A minibinder against a plant AB hydrolase-1 domain protein

The target is an AB hydrolase-1 domain-containing protein from Pentapetalae, and the sequence used here may be just one domain of it. The site is a largely hydrophobic stretch of beta sheet with an edge available for pairing, flanked by helices and loops.

Target sequence: MSKCFFSFTESKNWCYRSAFTKSGLRSTFTDLKDGTVMHCWVPNPETRKEAESKPNLLLIHGQGANALWQWADIIRHVTPYFNVYVPDLVFFGDSFTTRPERTESFQAECLMRVMEANSVRKLSLVGLSYGGFVGYSMAAQFKDVVERVVICCAGVCMEENDLRDGVFRVSDLEEAVRILVPQTPGEA

Starting binder, 66 residues: MRKIPFKNKNGEPITIYYVENPDDKREIPRIITLFGVNPDNPSLSDLFDLPSKKFAKLLIRLLLQE

In silico complex, binder last:
Amino acid sequence: MSKCFFSFTESKNWCYRSAFTKSGLRSTFTDLKDGTVMHCWVPNPETRKEAESKPNLLLIHGQGANALWQWADIIRHVTPYFNVYVPDLVFFGDSFTTRPERTESFQAECLMRVMEANSVRKLSLVGLSYGGFVGYSMAAQFKDVVERVVICCAGVCMEENDLRDGVFRVSDLEEAVRILVPQTPGEA
Amino acid sequence: MRKIPFKNKNGEPITIYYVENPDDKREIPRIITLFGVNPDNPSLSDLFDLPSKKFAKLLIRLLLQE
């Protein structure tokens, strides 16, 4: 992003989209046939032969972000090593649903259906903050598909002494999701 | 808990803490949690106080290592 001028929101979005397209990705939409439509940046089909030699990577953004804003800074550095998929989570960016579910489990199911529509059978993932909770849920639900998980924790931290003592539990992560993601419509 | 020493953009030492803790001790997935040094910042480089290229190299190492 080092060369983009930020004069307007449109110019900023153009720079982010350029970073993705120059990295060999294209914007796609997947209709899940249940009132949900998922937006995802996926590898261009013209690089299919190179795609056969690279593992698949899913990048999951956090609350208040979208695919472009969260990952633009690193996308060019990871695409040489991975076939990269960068979705907008439901309720964010260009993904939407008419369904009432708001849980990380629902998000994980939607993402898996996008990956299946792209014929991805094995993947690793990176999730930031809320996206980490979604990624954890994916790993727990789809153990035969998810190979490696990196969670980038932000905004909900254990105390320094807990970190120094190595105390981190799944219940702490699930509690943070409950606090940060509303469970009913209209609560944020 | 494990530690990864880095130097930030100003050359100051920082430490990235991580936990490698799979719920299923027998299998996959391998889960690594990185803890940010600036939890109030939304950008990745500001969250970990690392240039984007260095952070990406860290991710690549964690995702592809044995």

The binder lays its third strand along that edge, making backbone hydrogen bonds to target V149, I151 and C153. Its helix rests against the target from D73 to F82 and covers V126 and V150 on the sheet, while the loop between strand and helix reaches target W71, I74 and L128. Every structure here, and every gain, loss or tie, is estimated by computation rather than measured. Each variant is built on the best design so far, the template, and compared with it. Substitutions always refer to the binder.

P39I+L47F changes that connecting loop, where P39 grazes target A154 and G155 and L47 rests on A154. The variant comes out about level in the prediction and is not kept. I39 finds no stable partner, while F47 spreads over target L128 and C152 to A154. The binder shifts and loses contacts with target Q70 and W71, which may cancel what the ring adds.

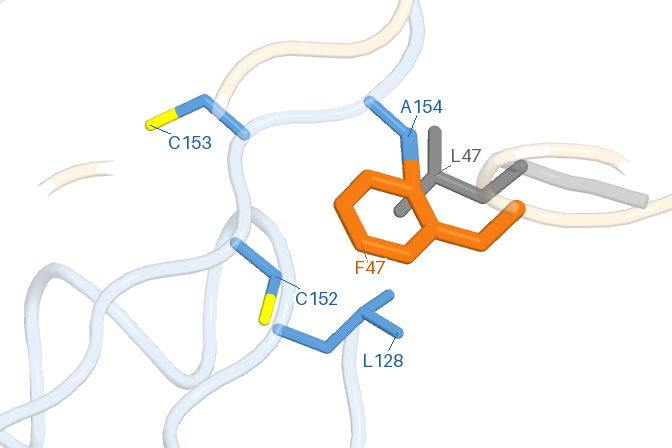
L47F beside target L128, C152, C153 and A154, with the old side chain gray, the new one orange and target residues blue. Dashes in these pictures mark polar contacts in a single prediction; the text goes by what most predictions agree on, which may be fewer bonds.

In M1L+L44Y, the original methionine touches target L163 and the leucine sits against W71, I74 and L128. By the score, little changes, so the template stays. L1 has no lasting contact, and Y44 only brushes target G155 and V156. A new salt bridge from binder K9 to target D73 may help compensate.

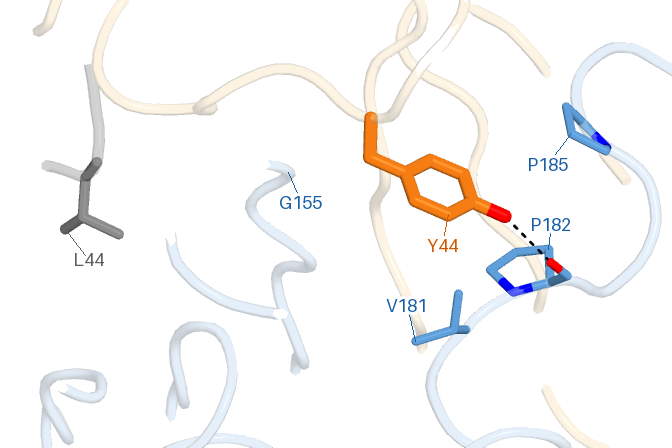
L44Y with target G155, V181, P182 and P185.

M1E+G36L replaces the same methionine along with a strand glycine whose backbone bonds to target C153. The prediction is roughly a tie, and neither substitution is retained. E1 leaves target L163, but L36 keeps the hydrogen bond, as a main-chain interaction reasonably can with a different side chain.

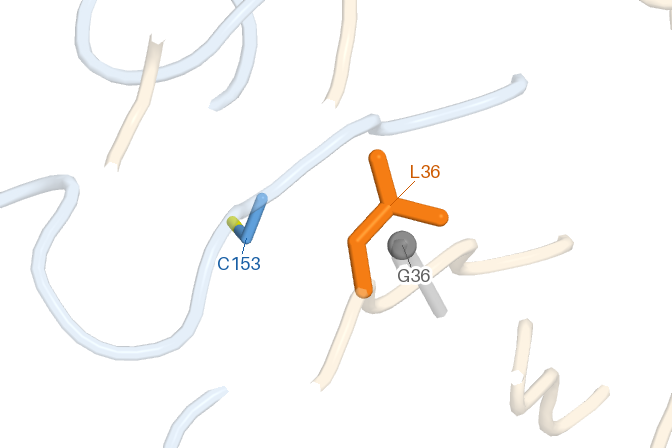
G36L next to target C153.

R30Y+E66V acts near target R148, which has the like charge of binder R30 close by and slight contact with E66. This variant is on a par with the template and is set aside. Y30 lies against R148, keeps the backbone bond to target V149 and adds one to E147. Relieving repulsion looks helpful, but removing the nearby glutamate might offset it.

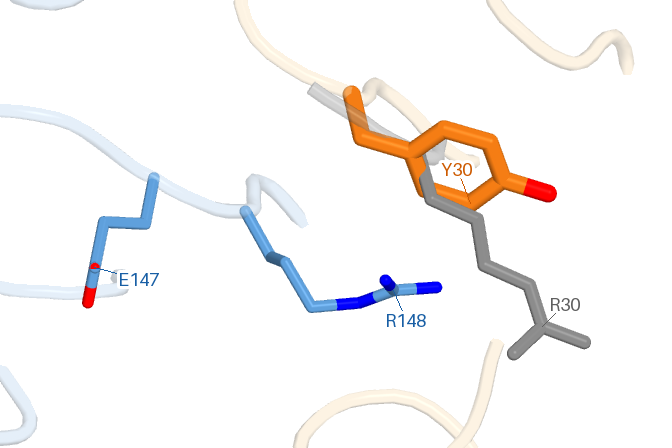
R30Y with target E147 and R148.

D23G+E66Y removes two acidic side chains, D23 having no regular target partner and E66 skimming R148. The score is essentially unmoved, and so is the template. Neither new residue engages the target, which fits positions at the margin of the interface.

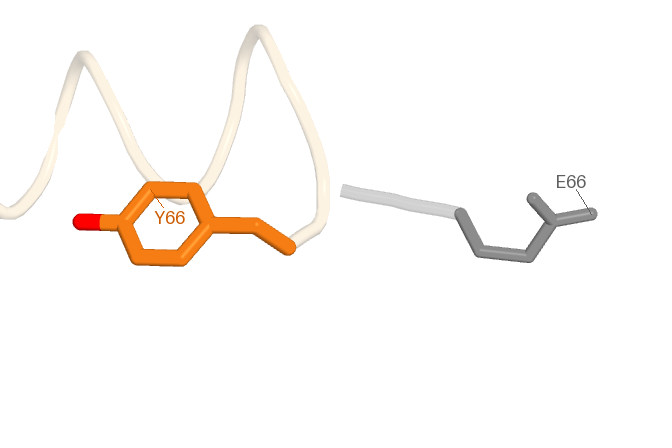
E66Y, with no target residue near enough to draw.

L44Q puts a polar amide in place of the leucine lying against target W71, I74 and L128. It finishes about even in the prediction and is not adopted. Q44 makes no consistent contact, but the binder resettles, bringing its V19 onto target F168 and its L34 and L47 onto C152. At this stage it seems able to trade one hydrophobic contact for another.

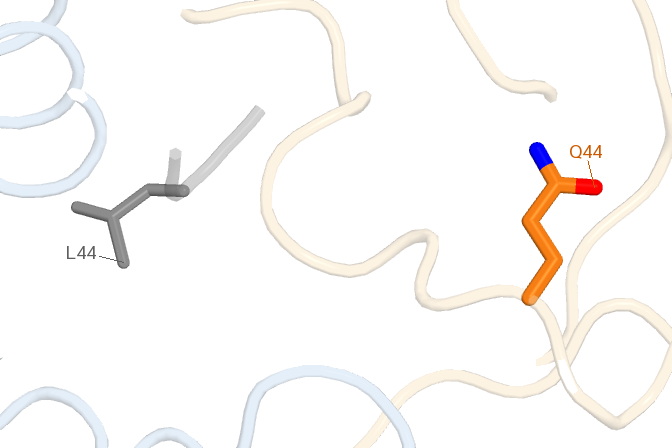
L44Q, with no target residue within drawing range.

S52P changes a serine near the start of the binder helix that leans on target D73. This variant comes out ahead in the prediction and becomes the template. P52 still meets D73. In the adjusted pose, binder L34 and L47 reach target C152, while F35 and G36 lose their contacts with C153. Proline restricts the backbone and often suits the first turn of a helix, so the benefit may come from setting the helix's geometry.

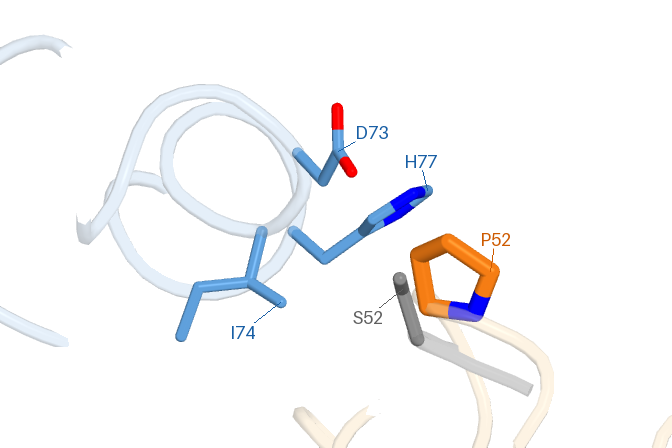
S52P with target D73, I74 and H77.

E27Y+P52A exchanges that proline on target D73 for alanine, and replaces a glutamate that just reaches target K143. The pair is inferior by the score and is dropped. A52 still touches D73, and Y27 has no settled partner. Losing the proline's rigidity would fit the previous result, although E27Y could share the blame.

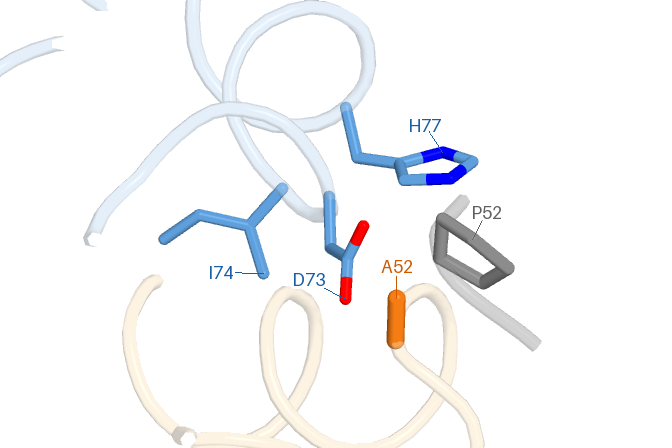
P52A with target D73, I74 and H77.

P42G+E66N alters two lightly engaged residues, P42 near target C153 and G155, and E66 near R148. By the score it is superior, and both substitutions join S52P in the template. G42 forms a backbone hydrogen bond with target V170, while N66 remains on the fringe of R148. Binder F48 gains target Q70, and L44 leaves L128 and C152, now lying against M158, F168 and V170. Glycine offers flexibility and a backbone NH that proline lacks, so P42G is the likelier cause, though it is not tested alone.

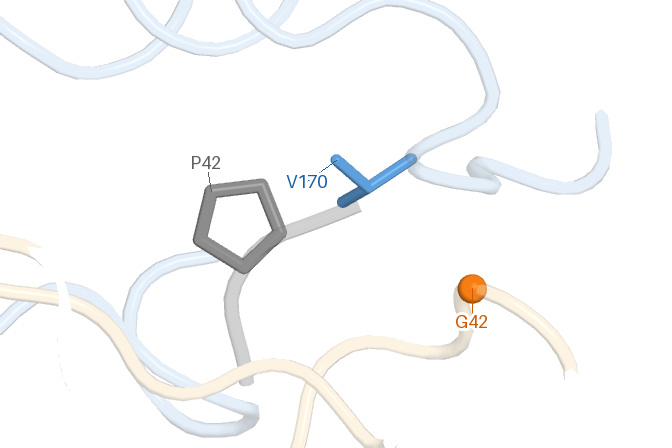
P42G beside target V170.

L64F enlarges a leucine at the end of the helix that contacts target F82. It falls far behind in the prediction, and leucine stays. F64 touches more of the target, namely P55, Y81 and F82, but the binder moves. Its L47 comes off target C152, and its F48 off Q70 and L128. Accommodating the ring probably costs the loop its seating.

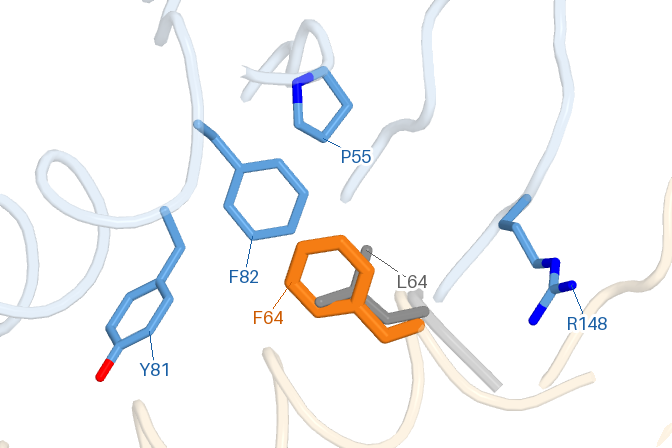
L64F among target P55, Y81, F82 and R148.

L34A+L64F repeats that substitution next to target F82 and trims a strand leucine that covers V150 and C152. This too is much inferior by the score and is discarded. A34 retains the backbone bonds but loses the side-chain packing, and F64 stays on F82 with a backbone bond to target R148. Since L64F alone already does large damage, the cost of L34A cannot be separated.

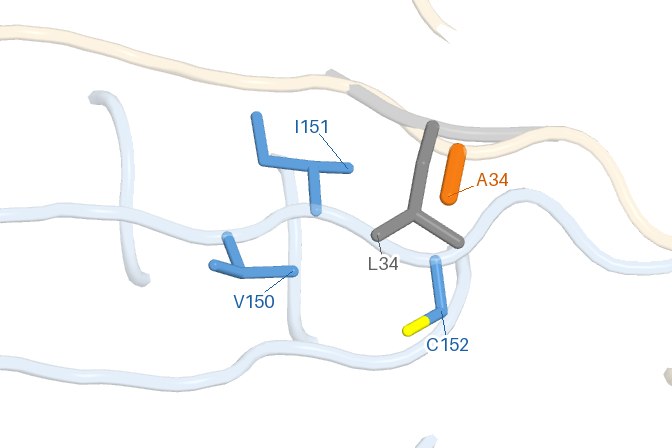
L34A with target V150, I151 and C152.

In L47K+K53Y, the outgoing leucine rests on target C152 and the outgoing lysine on H77. The variant comes out behind in the prediction, leaving the template unchanged. Y53 keeps H77, while K47 moves to target L128 and binder F48 loses Q70 and L128. A charge on this hydrophobic patch is a plausible penalty, but the tyrosine may contribute.

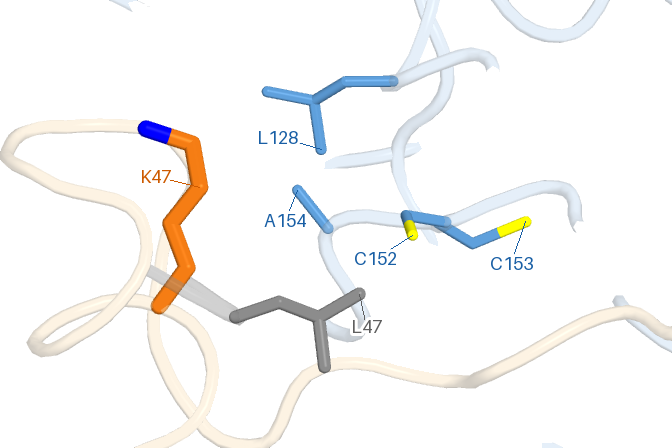
L47K with target L128, C152, C153 and A154.

I32V+V37F modifies the pairing strand, where I32 makes backbone bonds to target V149 and I151 and V37 nestles against V170. The score puts it far below the template, and it is rejected. V32 preserves the bonds, but F37 has no stable target contact, and binder L47 and F48 lose packing as the pose changes. The lost V170 contact points toward position 37.

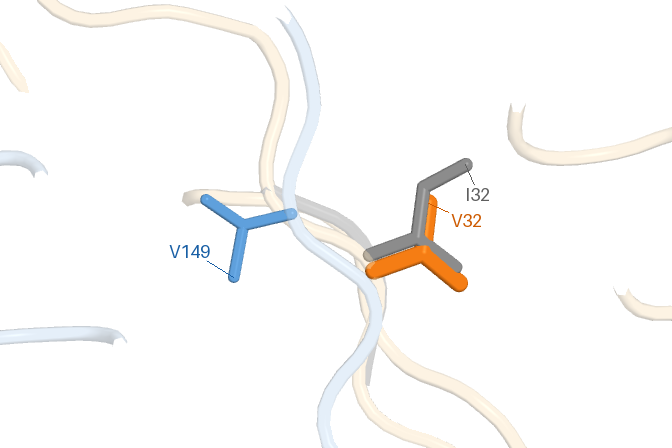
I32V beside target V149.

T15I+F35I combines a threonine that has no persistent target contact with a phenylalanine lying against target C153 and L180. It is inferior by the score and is not carried forward. I15 remains unengaged, and I35 contacts target L173 and V177 instead. A shorter, branched side chain probably fills this space less well than the ring, though T15I might affect the binder's own fold.

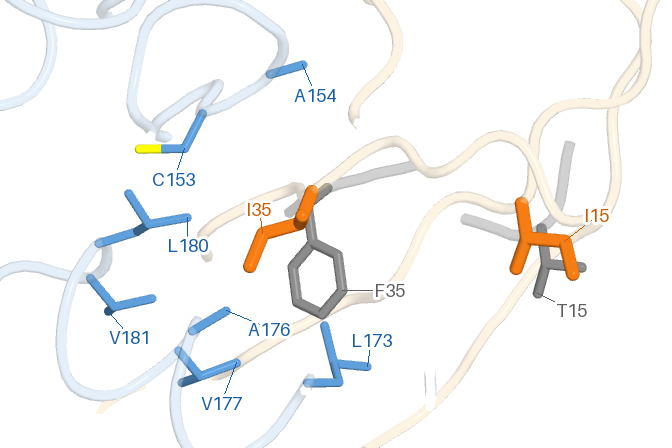
T15I+F35I with target C153, A154, L173, A176, V177, L180 and V181.

V37F by itself replaces the valine that sits on target V170. It trails by a wide margin in the prediction, so valine remains. Again F37 finds no firm contact, binder L47 leaves target C152, and F48 leaves Q70 and L128. This substitution is enough to account for the large loss with I32V+V37F, presumably because the ring cannot fit where valine does.

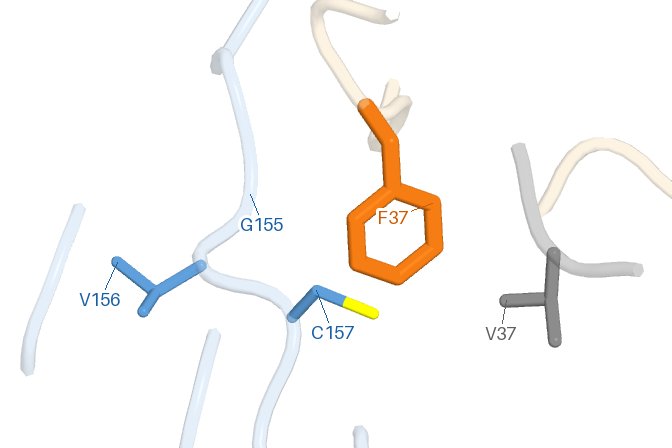
V37F with target G155, V156 and C157.

F35I+L47F removes the ring against target C153 and L180 and adds one where leucine meets C152. The result is greatly inferior by the score, and the template holds. The binder shifts, I35 has no dependable contact, and F47 spans target C152 to A154. The loss is larger than with T15I+F35I, suggesting that extra bulk at 47 adds to the trouble.

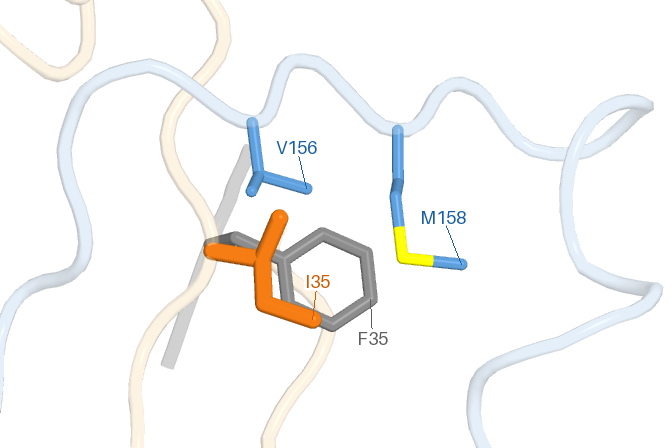
F35I with target V156 and M158.

I32V+L47F shortens the isoleucine bonded to target V149 and I151 and enlarges the leucine on C152. It comes out far behind in the prediction and is not kept. V32 holds its backbone bonds, F47 covers target C152 to A154, and binder I60 loses target F82. These modest changes do not explain so large a drop. L47F is tolerated alongside P39I in the starting design, so either the current loop is less forgiving or I32V carries a cost of its own.

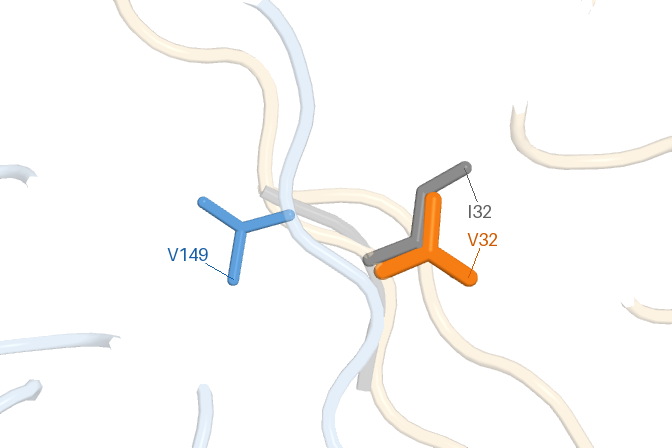
I32V, from the variant with L47F, beside target V149.

The best design overall is S52P+P42G+E66N. It comes out far ahead of the start in the prediction, and its interface is modelled with confidence.

Final sequence: MRKIPFKNKNGEPITIYYVENPDDKREIPRIITLFGVNPDNGSLSDLFDLPPKKFAKLLIRLLLQN

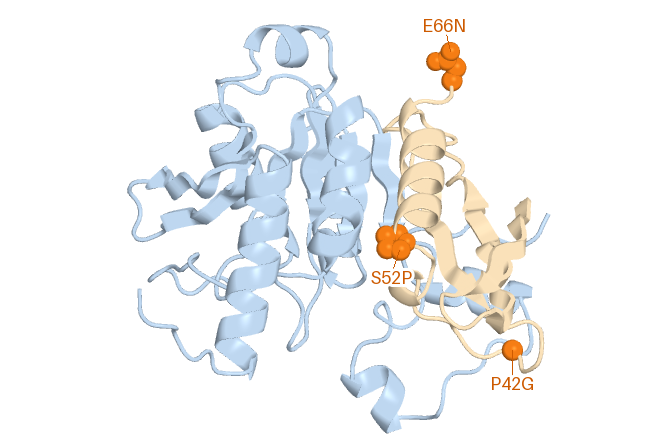
The final complex, with the target pale blue, the binder pale orange and the substitutions P42G, S52P and E66N as orange spheres.

The predictions favor a binder that extends the target's sheet and covers its hydrophobic surface with closely fitted side chains. Binder positions 30, 32 and 34 supply backbone bonds to target V149, I151 and C153. Along that strand, the favored set is isoleucine at 31 and 32, leucine at 34 over target V150 and C152, an aromatic ring at 35 toward L180, and a compact valine at 37 on V170. On the helix, aliphatic L59, I60, L62, L63 and L64 cover the patch around target V78, F82, V126 and V150, although only position 64 among them is varied.

The predicted gains accompany changes in backbone character: proline at 52 near the helix start and, probably, glycine at 42 to let the loop bond with target V170. That loop is best left with leucine at 47 on target C152 and phenylalanine at 48 against Q70, W71 and L128. Binder positions 1, 23 and 66 appear permissive. The clearest thing to avoid is phenylalanine at 37 or 64. On the less certain evidence of paired substitutions, the predictions also disfavor isoleucine at 35 and, once the loop reaches target V170, charge or extra bulk at 47.